The starting design is a nanobody (VHH) of 118 residues, set against a CENP-V/GFA domain-containing protein from Alphaproteobacteria. It sits side-on, meeting the target with its CDR3 loop and the neighbouring framework face.

Target sequence: MTDTGKIEGGCQCGAVRYEIASAPERISVCHCRDCQKSAGAPMVAWAMIPADDFRVSAGEARSVNSSGDSFRYFCGNCGTGLYYTNETYLPGIVDVQLMTLDTPEAFPPGAQVQTAEQAGWVTHLAAIPAFTRYPGAD

Starting design: QVQLVESGGGMVQPGGSLRLSCAASGFSFSDHVASWVRRAPGKGPEWVSTIAGDGDDINYADSVKGRFTISRDNAKNTLYLQMNSLKPEDTALYYCAAYSTESWRWHWGQGTQVTVSS

Backbone model:
């Protein structure tokens, strides 16, 4: 995978684009409260990318210092959260929000972390009614 | 060292079949999730199929359902992809990937080329 091309992603509106030089290897789902609040979602999937393999190829992400040395990067136009850095705990790493890749299905998570803060109903999603589309649609 | 090596690619006519293999070394393949991912010329990576370590949970991309079958032989440390009713749009470099709980990361092979043309 790594020798034949770039892996690309970006925000919902297209203003910020990035490239990753090699296939992500360390991919996890984080259930911590910081990720929940930051994304407005029950969990966030992350791909840890060496900083040397990551490049913003179009536009510029805005950032906020969310806690300590944690920086969260997002598109200033559409609000899409894109990536995260913490040079104390993740030196030389850009932690990319997996679902902002153009083809996120190709890179599934291999682990879950911070399940101590997981919303209790997340583990029981399979027990509630599921629809391929909206109820009554096909 | 952990290594994944794909084989079984080649040229085939539309409607033909191929069986890809992925041999793992340097770690136990059992209990590890494994996947096939392909990359067509000029396109991004496309997930094809995933199989759980014990083989009881198998998923396919819509574009290959009913034509491709993923399987594993944990005793031989090998992953397979049986590809039937091949179409020109299946032309791609096919990679295997497996997650290692020893290193807590996905490992990728080098890919094997599949070309479907008249």
């Amino acid at each position: 995978m790594t020798d034949t091309g770039k892996i690309e992603g970006g925000c919902q509106c297209g203003a910020v684009r990035y490239e990753i030089a090699s296939a992500p290897e360390r991919i996890s789902v984080c259930h911590c409260r910081d990720c929940q609040k930051s994304a407005g979602a029950p969990m966030v999937a992350w791909a840890m990318i060496p900083a040397d393999d990551f490049r913003v190829s179009a536009g510029e992400a805005r950032s906020v210092n969310s806690s300590g040395d944690s920086f969260r990067y997002f598109c200033g136009n559409c609000g899409t959260g894109l990536y995260y850095t913490n040079e104390t705990y993740l030196p030389g790493i850009v932690d990319v929000q997996l679902m902002t890749l153009d083809t996120p299905e190709a890179f599934p998570p291999g682990a879950q972390v911070q399940t101590a803060e997981q919303a209790g109903w997340v583990t029981h999603l399979a027990a509630i009614p599921a629809f391929t589309r909206y109820p009554g649609a096909d | 060292q952990v290594q994944l090596v794909e084989s079984g690619g080649g040229m085939v006519q539309p409607g033909g079949s191929l069986r890809l293999s992925c041999a793992a070394s340097g770690f136990s393949f059992s209990d590890h999730v494994a996947s096939w991912v392909r990359r067509a010329p000029g396109k991004g990576p496309e997930w094809v199929s995933t199989i759980a370590g014990d083989g009881d949970d198998i998923n396919y991309a819509d574009s290959v359902k009913g034509r491709f079958t993923i399987s594993r032989d944990n005793a031989k440390n090998t992953l397979y992809l049986q590809m039937n009713s091949l179409k020109p749009e299946d032309t791609a470099l096919y990679y295997c990937a497996a997650y290692s709980t020893e290193s807590w990361r996905w490992h990728w092979g080098q890919g094997t080329q599949v070309t479907v043309s008249s």

Every structure and every effect on binding described here is computed, with nothing measured in the laboratory. Residues are numbered sequentially along each chain, without an antibody numbering scheme.

In CDR3, Trp106 forms a backbone-to-backbone hydrogen bond with target Glu25, lies against target Glu25, Ile27 and Pro108, and hydrogen bonds to that proline's backbone. Binder Arg105 makes a salt bridge with Glu25, close to the like charge of target Arg26. Binder Tyr99 and Trp104 touch target Gly110 and Ala111, respectively. In the framework, Val37, Pro45, Tyr95 and Trp108 gather around target Met1, while Trp47 rests on target Glu105. Each step makes a swap in the working design, meaning the best design so far.

The first step is G55D, in CDR2, and predicted affinity stays about the same. Neither glycine nor aspartate keeps a steady contact with the target, so the added charge has no evident partner. Binder Arg39 and Tyr95 pick up contacts with target Thr4, to no clear benefit. The starting sequence remains the working design.

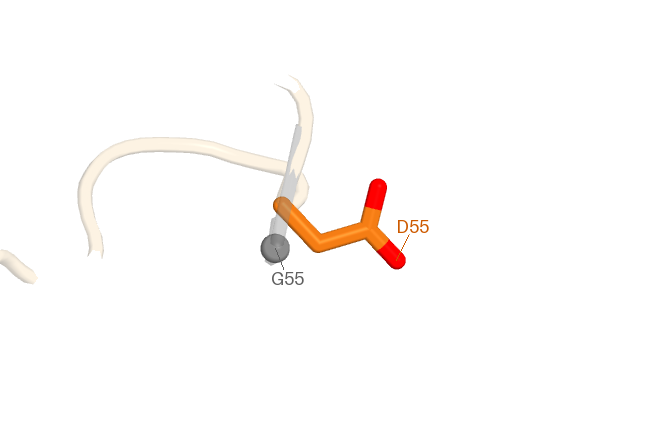
G55D, with the old side chain gray and the new one orange; target residues, blue in close-ups, are too distant to appear here. The close-ups each come from a single predicted structure, whose polar contacts are dashed; the discussion ignores those that don't recur across predictions.

With W106L, in CDR3, modelled binding comes out stronger than for the working design. Leucine keeps the backbone pairing with target Glu25 and the packing against Glu25 and Ile27, but gives up tryptophan's contacts with Pro108. Binder Tyr99 now hydrogen bonds to the backbone of target Pro108 and Gly110 and leans on Pro109. Meanwhile, binder Arg39 loses its hydrogen bond to target Lys6, and binder Arg105 moves off target Arg26. One plausible reading is that leucine supplies enough hydrophobic contact while leaving Tyr99 room to settle against the proline-rich loop. W106L is carried forward.

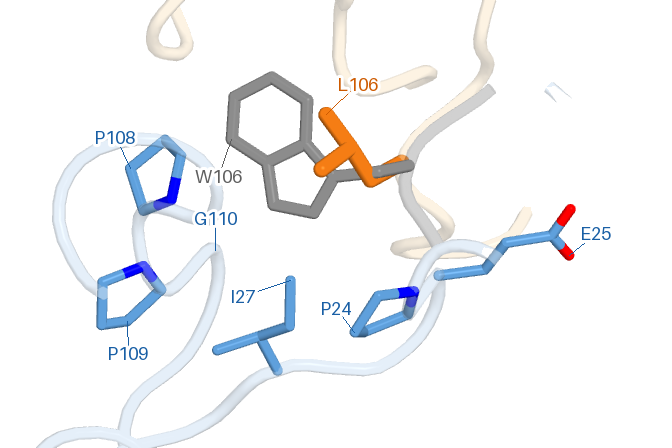
W106L beside target Glu25, Ile27, Pro108, Pro109 and Gly110.

Carrying Y99F, also in CDR3, the nanobody is predicted to be a far weaker binder than the working design. Phenylalanine keeps the ring but lacks the hydroxyl that lets a tyrosine side chain hydrogen bond. Losing the bonds to target Pro108 and Gly110 is a reasonable explanation, but the variant cannot be placed reliably on the target, so its contacts are unknown. Tyr99 stays.

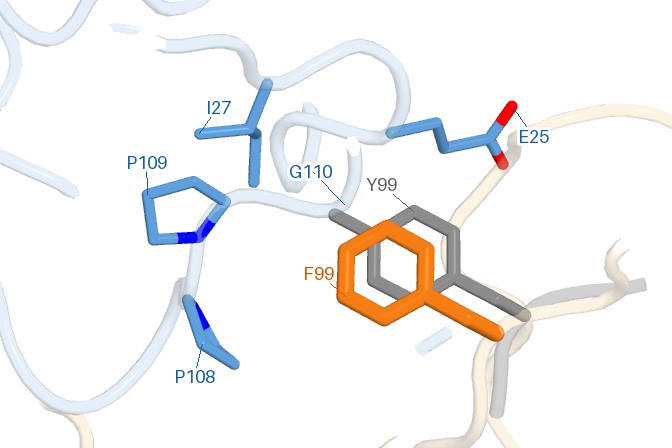
Y99F with target Pro108, Pro109 and Gly110.

Judged against the working design, the L106I variant's computed hold on the target is far looser. Leucine rests against target Glu25 and Ile27, whereas isoleucine yields no trustworthy arrangement of the complex. The two side chains have the same size and similar hydrophobicity, which points to shape. Isoleucine branches at the beta carbon, right beside the main chain, and may fit poorly where that chain pairs with Glu25. The swap is dropped.

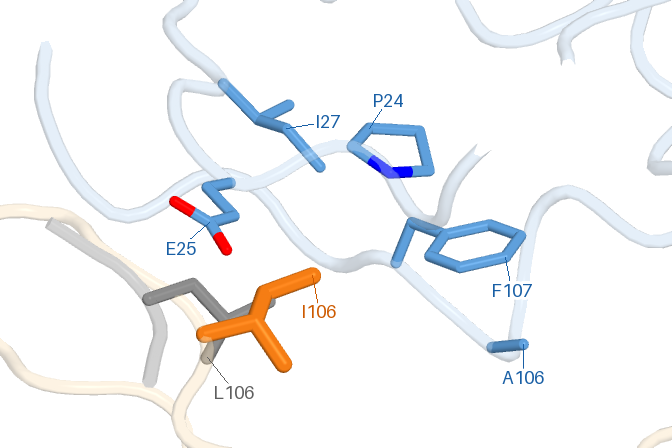
L106I among target Pro24, Glu25, Ile27, Ala106 and Phe107.

Predicted affinity for the A52Y variant goes up sharply. This CDR2 position has no steady contact with the target as either alanine or tyrosine, and the contacts do not explain the gain. The larger side chain might support the binder's own loops, but that is conjecture. The working design becomes A52Y/W106L.

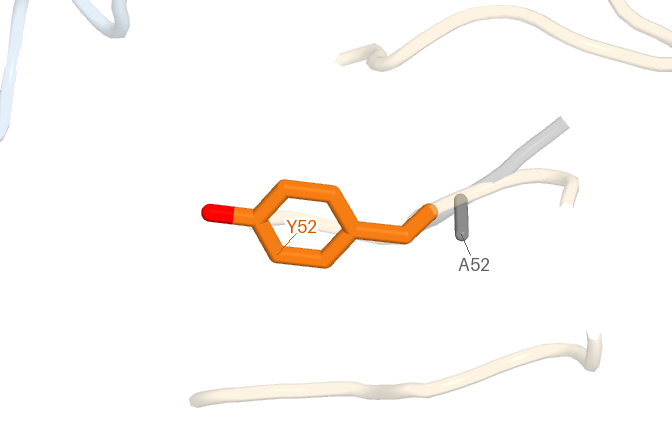
A52Y, with no target residue near enough to be drawn.

With Y99N, binding is predicted to be weaker than for the working design. Asparagine still hydrogen bonds to the backbone of target Pro108 and touches Gly110, but it loses the bond to Gly110 and the packing against Pro108 and Pro109. Elsewhere, binder Leu106 gains contact with target Phe107, and binder Trp108 loses a hydrogen bond to the backbone of target Pro24. Aromatic rings stack well against prolines, and a small amide probably cannot replace that surface. Tyrosine is retained.

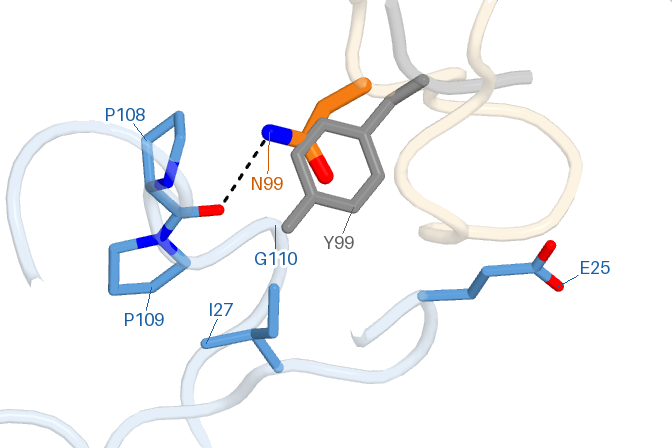
Y99N alongside target Pro108, Pro109 and Gly110.

Carrying Y99F, this time with Tyr52 present, the nanobody is expected to bind more weakly than the working design. Here the complex can be inspected. Phenylalanine touches only target Gly110, having lost both the backbone hydrogen bonds and the packing against the prolines. Binder Arg105 also shifts its packing from target Glu25 to Arg26. This suggests that the hydroxyl helps seat the ring, so removing a polar group can cost nonpolar contact as well. The swap is again set aside.

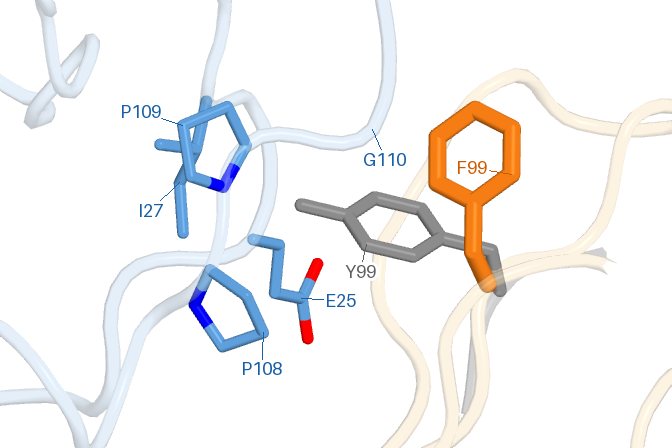
Y99F with target Glu25, Ile27 and the stretch from Pro108 to Gly110.

Against the working design, the Y99Q variant's modelled hold is much looser. Glutamine can hydrogen bond and reaches farther than asparagine, but it is flexible and offers no ring to target Pro108 and Pro109. That may be the difficulty, although no dependable placement emerges to test the idea. The working design is unchanged.

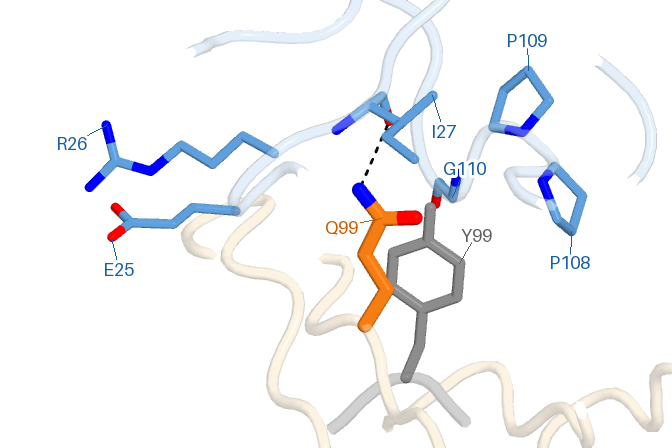
Y99Q with the target segments Glu25 to Ile27 and Pro108 to Gly110.

Predicted affinity for L106W, which restores the starting residue, goes down. Tryptophan recovers its packing and hydrogen bond with target Pro108, while binder Tyr99 loses those same contacts. Binder Pro45 also parts from target Ile7. Positions 99 and 106 of the binder thus appear to compete for one proline, and what tryptophan gains seems not to repay what is displaced. Leucine, favored over tryptophan with or without Tyr52, stays.

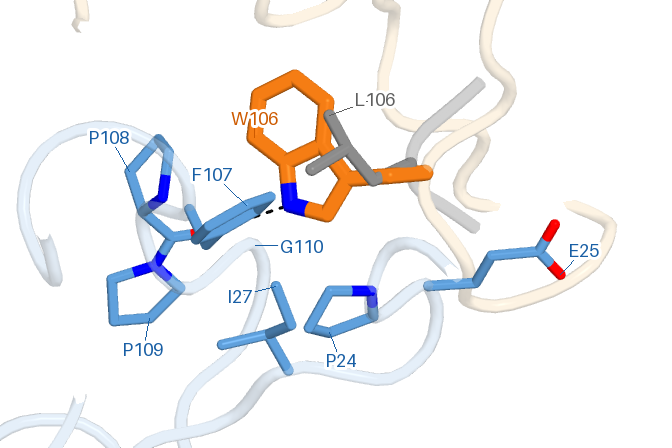
L106W beside target Glu25, Ile27, Phe107 and Pro108.

With Y99R, computed binding comes out far weaker than for the working design. Arginine hydrogen bonds to the backbone of target Pro108 and Pro109 and touches Gly110, but it lacks tyrosine's packing against the prolines. The bond from binder Trp108 to target Pro24 disappears too. Hydrogen bonds alone are apparently insufficient here, and drawing a charged group out of water onto an uncharged stretch of loop may add a penalty. Arginine is not kept.

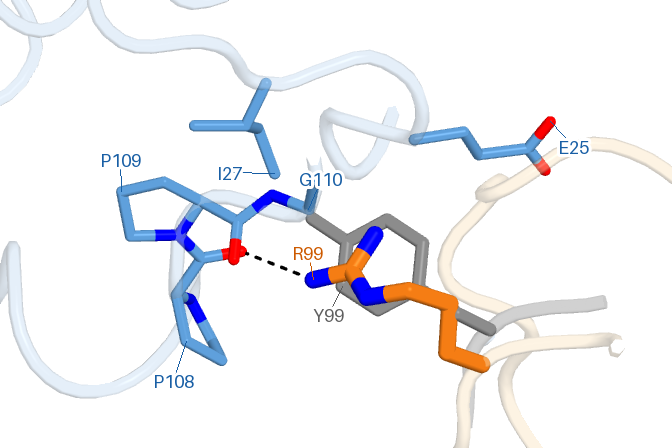
Y99R next to target Pro108, Pro109 and Gly110.

Carrying S35K, in CDR1, the nanobody is predicted to be a much weaker binder than the working design. Serine only grazes target Pro108. Lysine lies against target Ala106 and Pro108 and hydrogen bonds to the Ala106 backbone. In exchange, binder Trp47 loses its contact with Ala106, and binder Trp108 its bond to target Pro24. A long, charged side chain probably crowds a region the framework already covers, so new contacts must be weighed against those they displace. Ser35 stays.

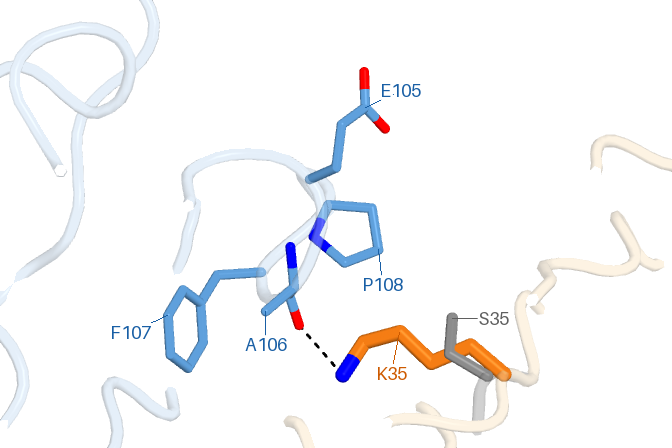
S35K with target Glu105, Ala106, Phe107 and Pro108.

Judged against the working design, the L106F variant's predicted hold is neither clearly firmer nor looser. Phenylalanine preserves leucine's contacts with target Glu25 and Ile27 and extends across Pro108, Pro109 and Gly110. Binder Tyr99 gives up its bond to Pro108 and its packing against both prolines, while binder Arg39 gains contact with target Thr4. Like tryptophan, this ring intrudes on Tyr99, but its broader coverage of the loop may make the trade even. The working design keeps leucine.

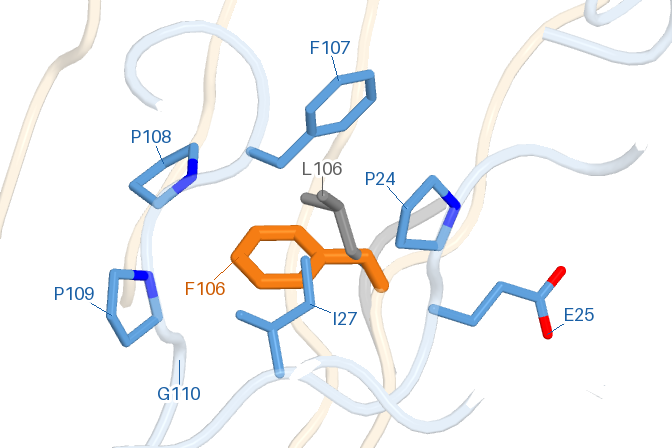
L106F among target Glu25, Ile27, Pro108, Pro109 and Gly110.

Predicted affinity for the S30D variant is essentially unchanged. This CDR1 position makes no lasting contact with the target before or after the swap. Binder His32 comes to touch target Gly110, and binder Arg39 hydrogen bonds to the backbone of target Asp3 and Thr4, but these additions bring no evident advantage. The swap is not carried forward.

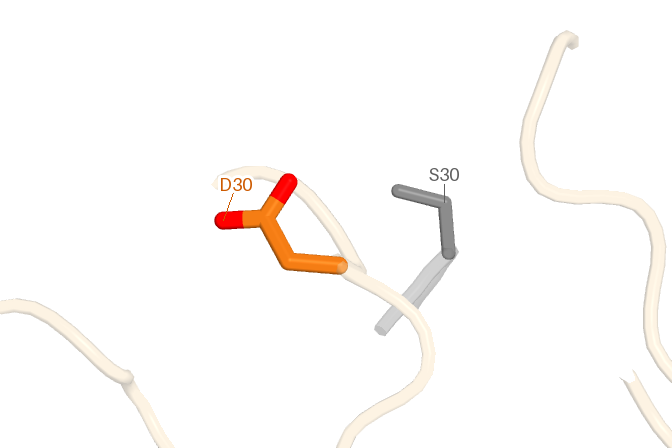
S30D, with no target residue close enough to show.

With L106V, modelled binding comes out weaker than for the working design. Valine keeps the backbone pairing and packing with target Glu25 but no longer reaches Ile27. Binder Tyr99 also loses its packing against target Pro108, and binder Pro45 against target Ile7. Valine is shorter than leucine and beta-branched like isoleucine, so both reach and shape probably matter. Leu106 remains.

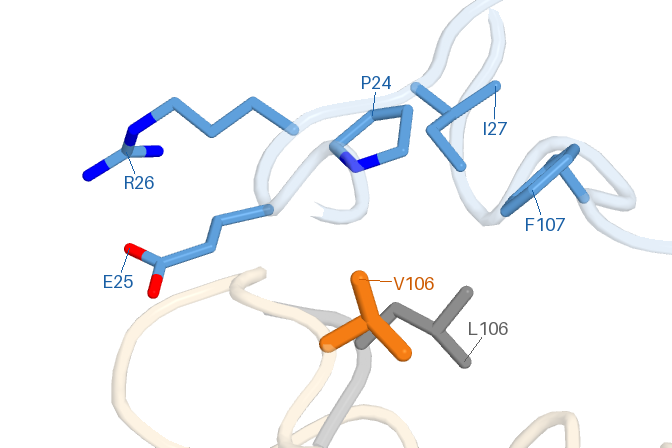
L106V near target Pro24, Glu25, Arg26, Ile27 and Phe107.

Carrying S28T, in CDR1, the nanobody is expected to bind about as well as the working design. Threonine adds a methyl group to a small polar side chain, and neither residue steadily touches the target, which is consistent with a neutral result. The binder keeps its serine.

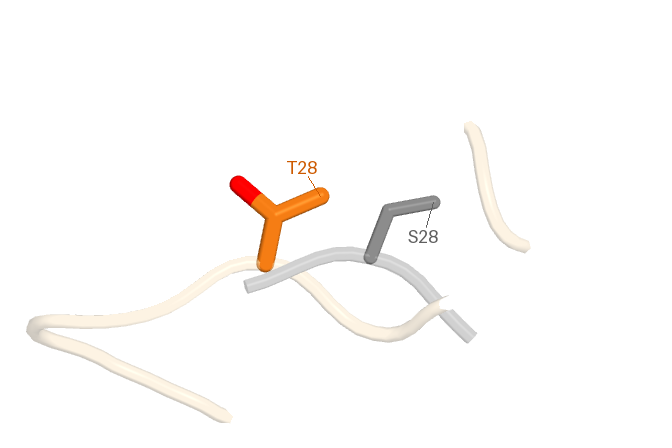
S28T, with the target too far away to be drawn.

The best design overall is A52Y/W106L. It is predicted to bind far better than the starting design, and its modelled interface carries moderate confidence.

Final design: QVQLVESGGGMVQPGGSLRLSCAASGFSFSDHVASWVRRAPGKGPEWVSTIYGDGDDINYADSVKGRFTISRDNAKNTLYLQMNSLKPEDTALYYCAAYSTESWRLHWGQGTQVTVSS

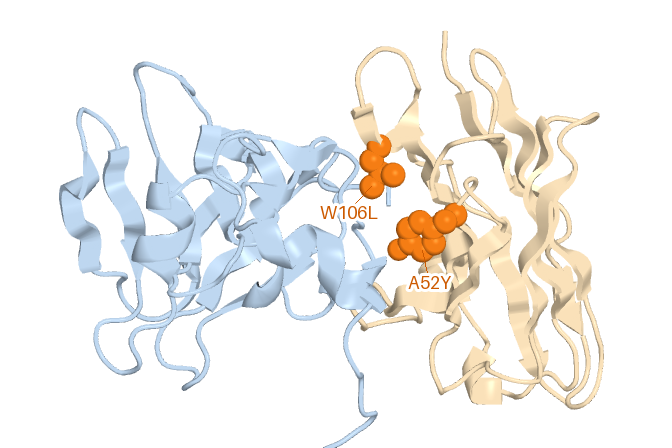
The whole final complex, with the target pale blue, the binder pale orange and the side chains changed by A52Y/W106L as orange spheres.

For this target, the predictions favor a CDR3 that spans two stretches, Glu25 to Ser28 and Pro108 to Ala111. At binder position 99 they favor tyrosine, which combines a ring for the target's prolines with hydrogen bonding to the loop backbone. Phenylalanine, asparagine, glutamine and arginine all fall short. At binder position 106 they favor a hydrophobic residue that pairs with the backbone of target Glu25 and reaches Ile27. Leucine does this while leaving room for Tyr99, and phenylalanine fares about as well, whereas the bulkier tryptophan and the beta-branched isoleucine and valine are best avoided. Tyrosine at binder position 52 is strongly favored, for reasons the contacts do not reveal.

The rest of the modelled interface rests largely on binder Trp104 lying across target Arg26 to Ser28 and Ala111, the salt bridge from binder Arg105 to target Glu25, and a mostly nonpolar framework face. There, binder Val37, Pro45, Trp47, Tyr95 and Trp108 cover target Met1 and Glu105 to Phe107. These binder positions are never swapped, so their preferences are untested. Beside them, the predictions favor the small Ser35 over a long, charged lysine, while the swaps tried at the outlying binder positions 28, 30 and 55 make little difference.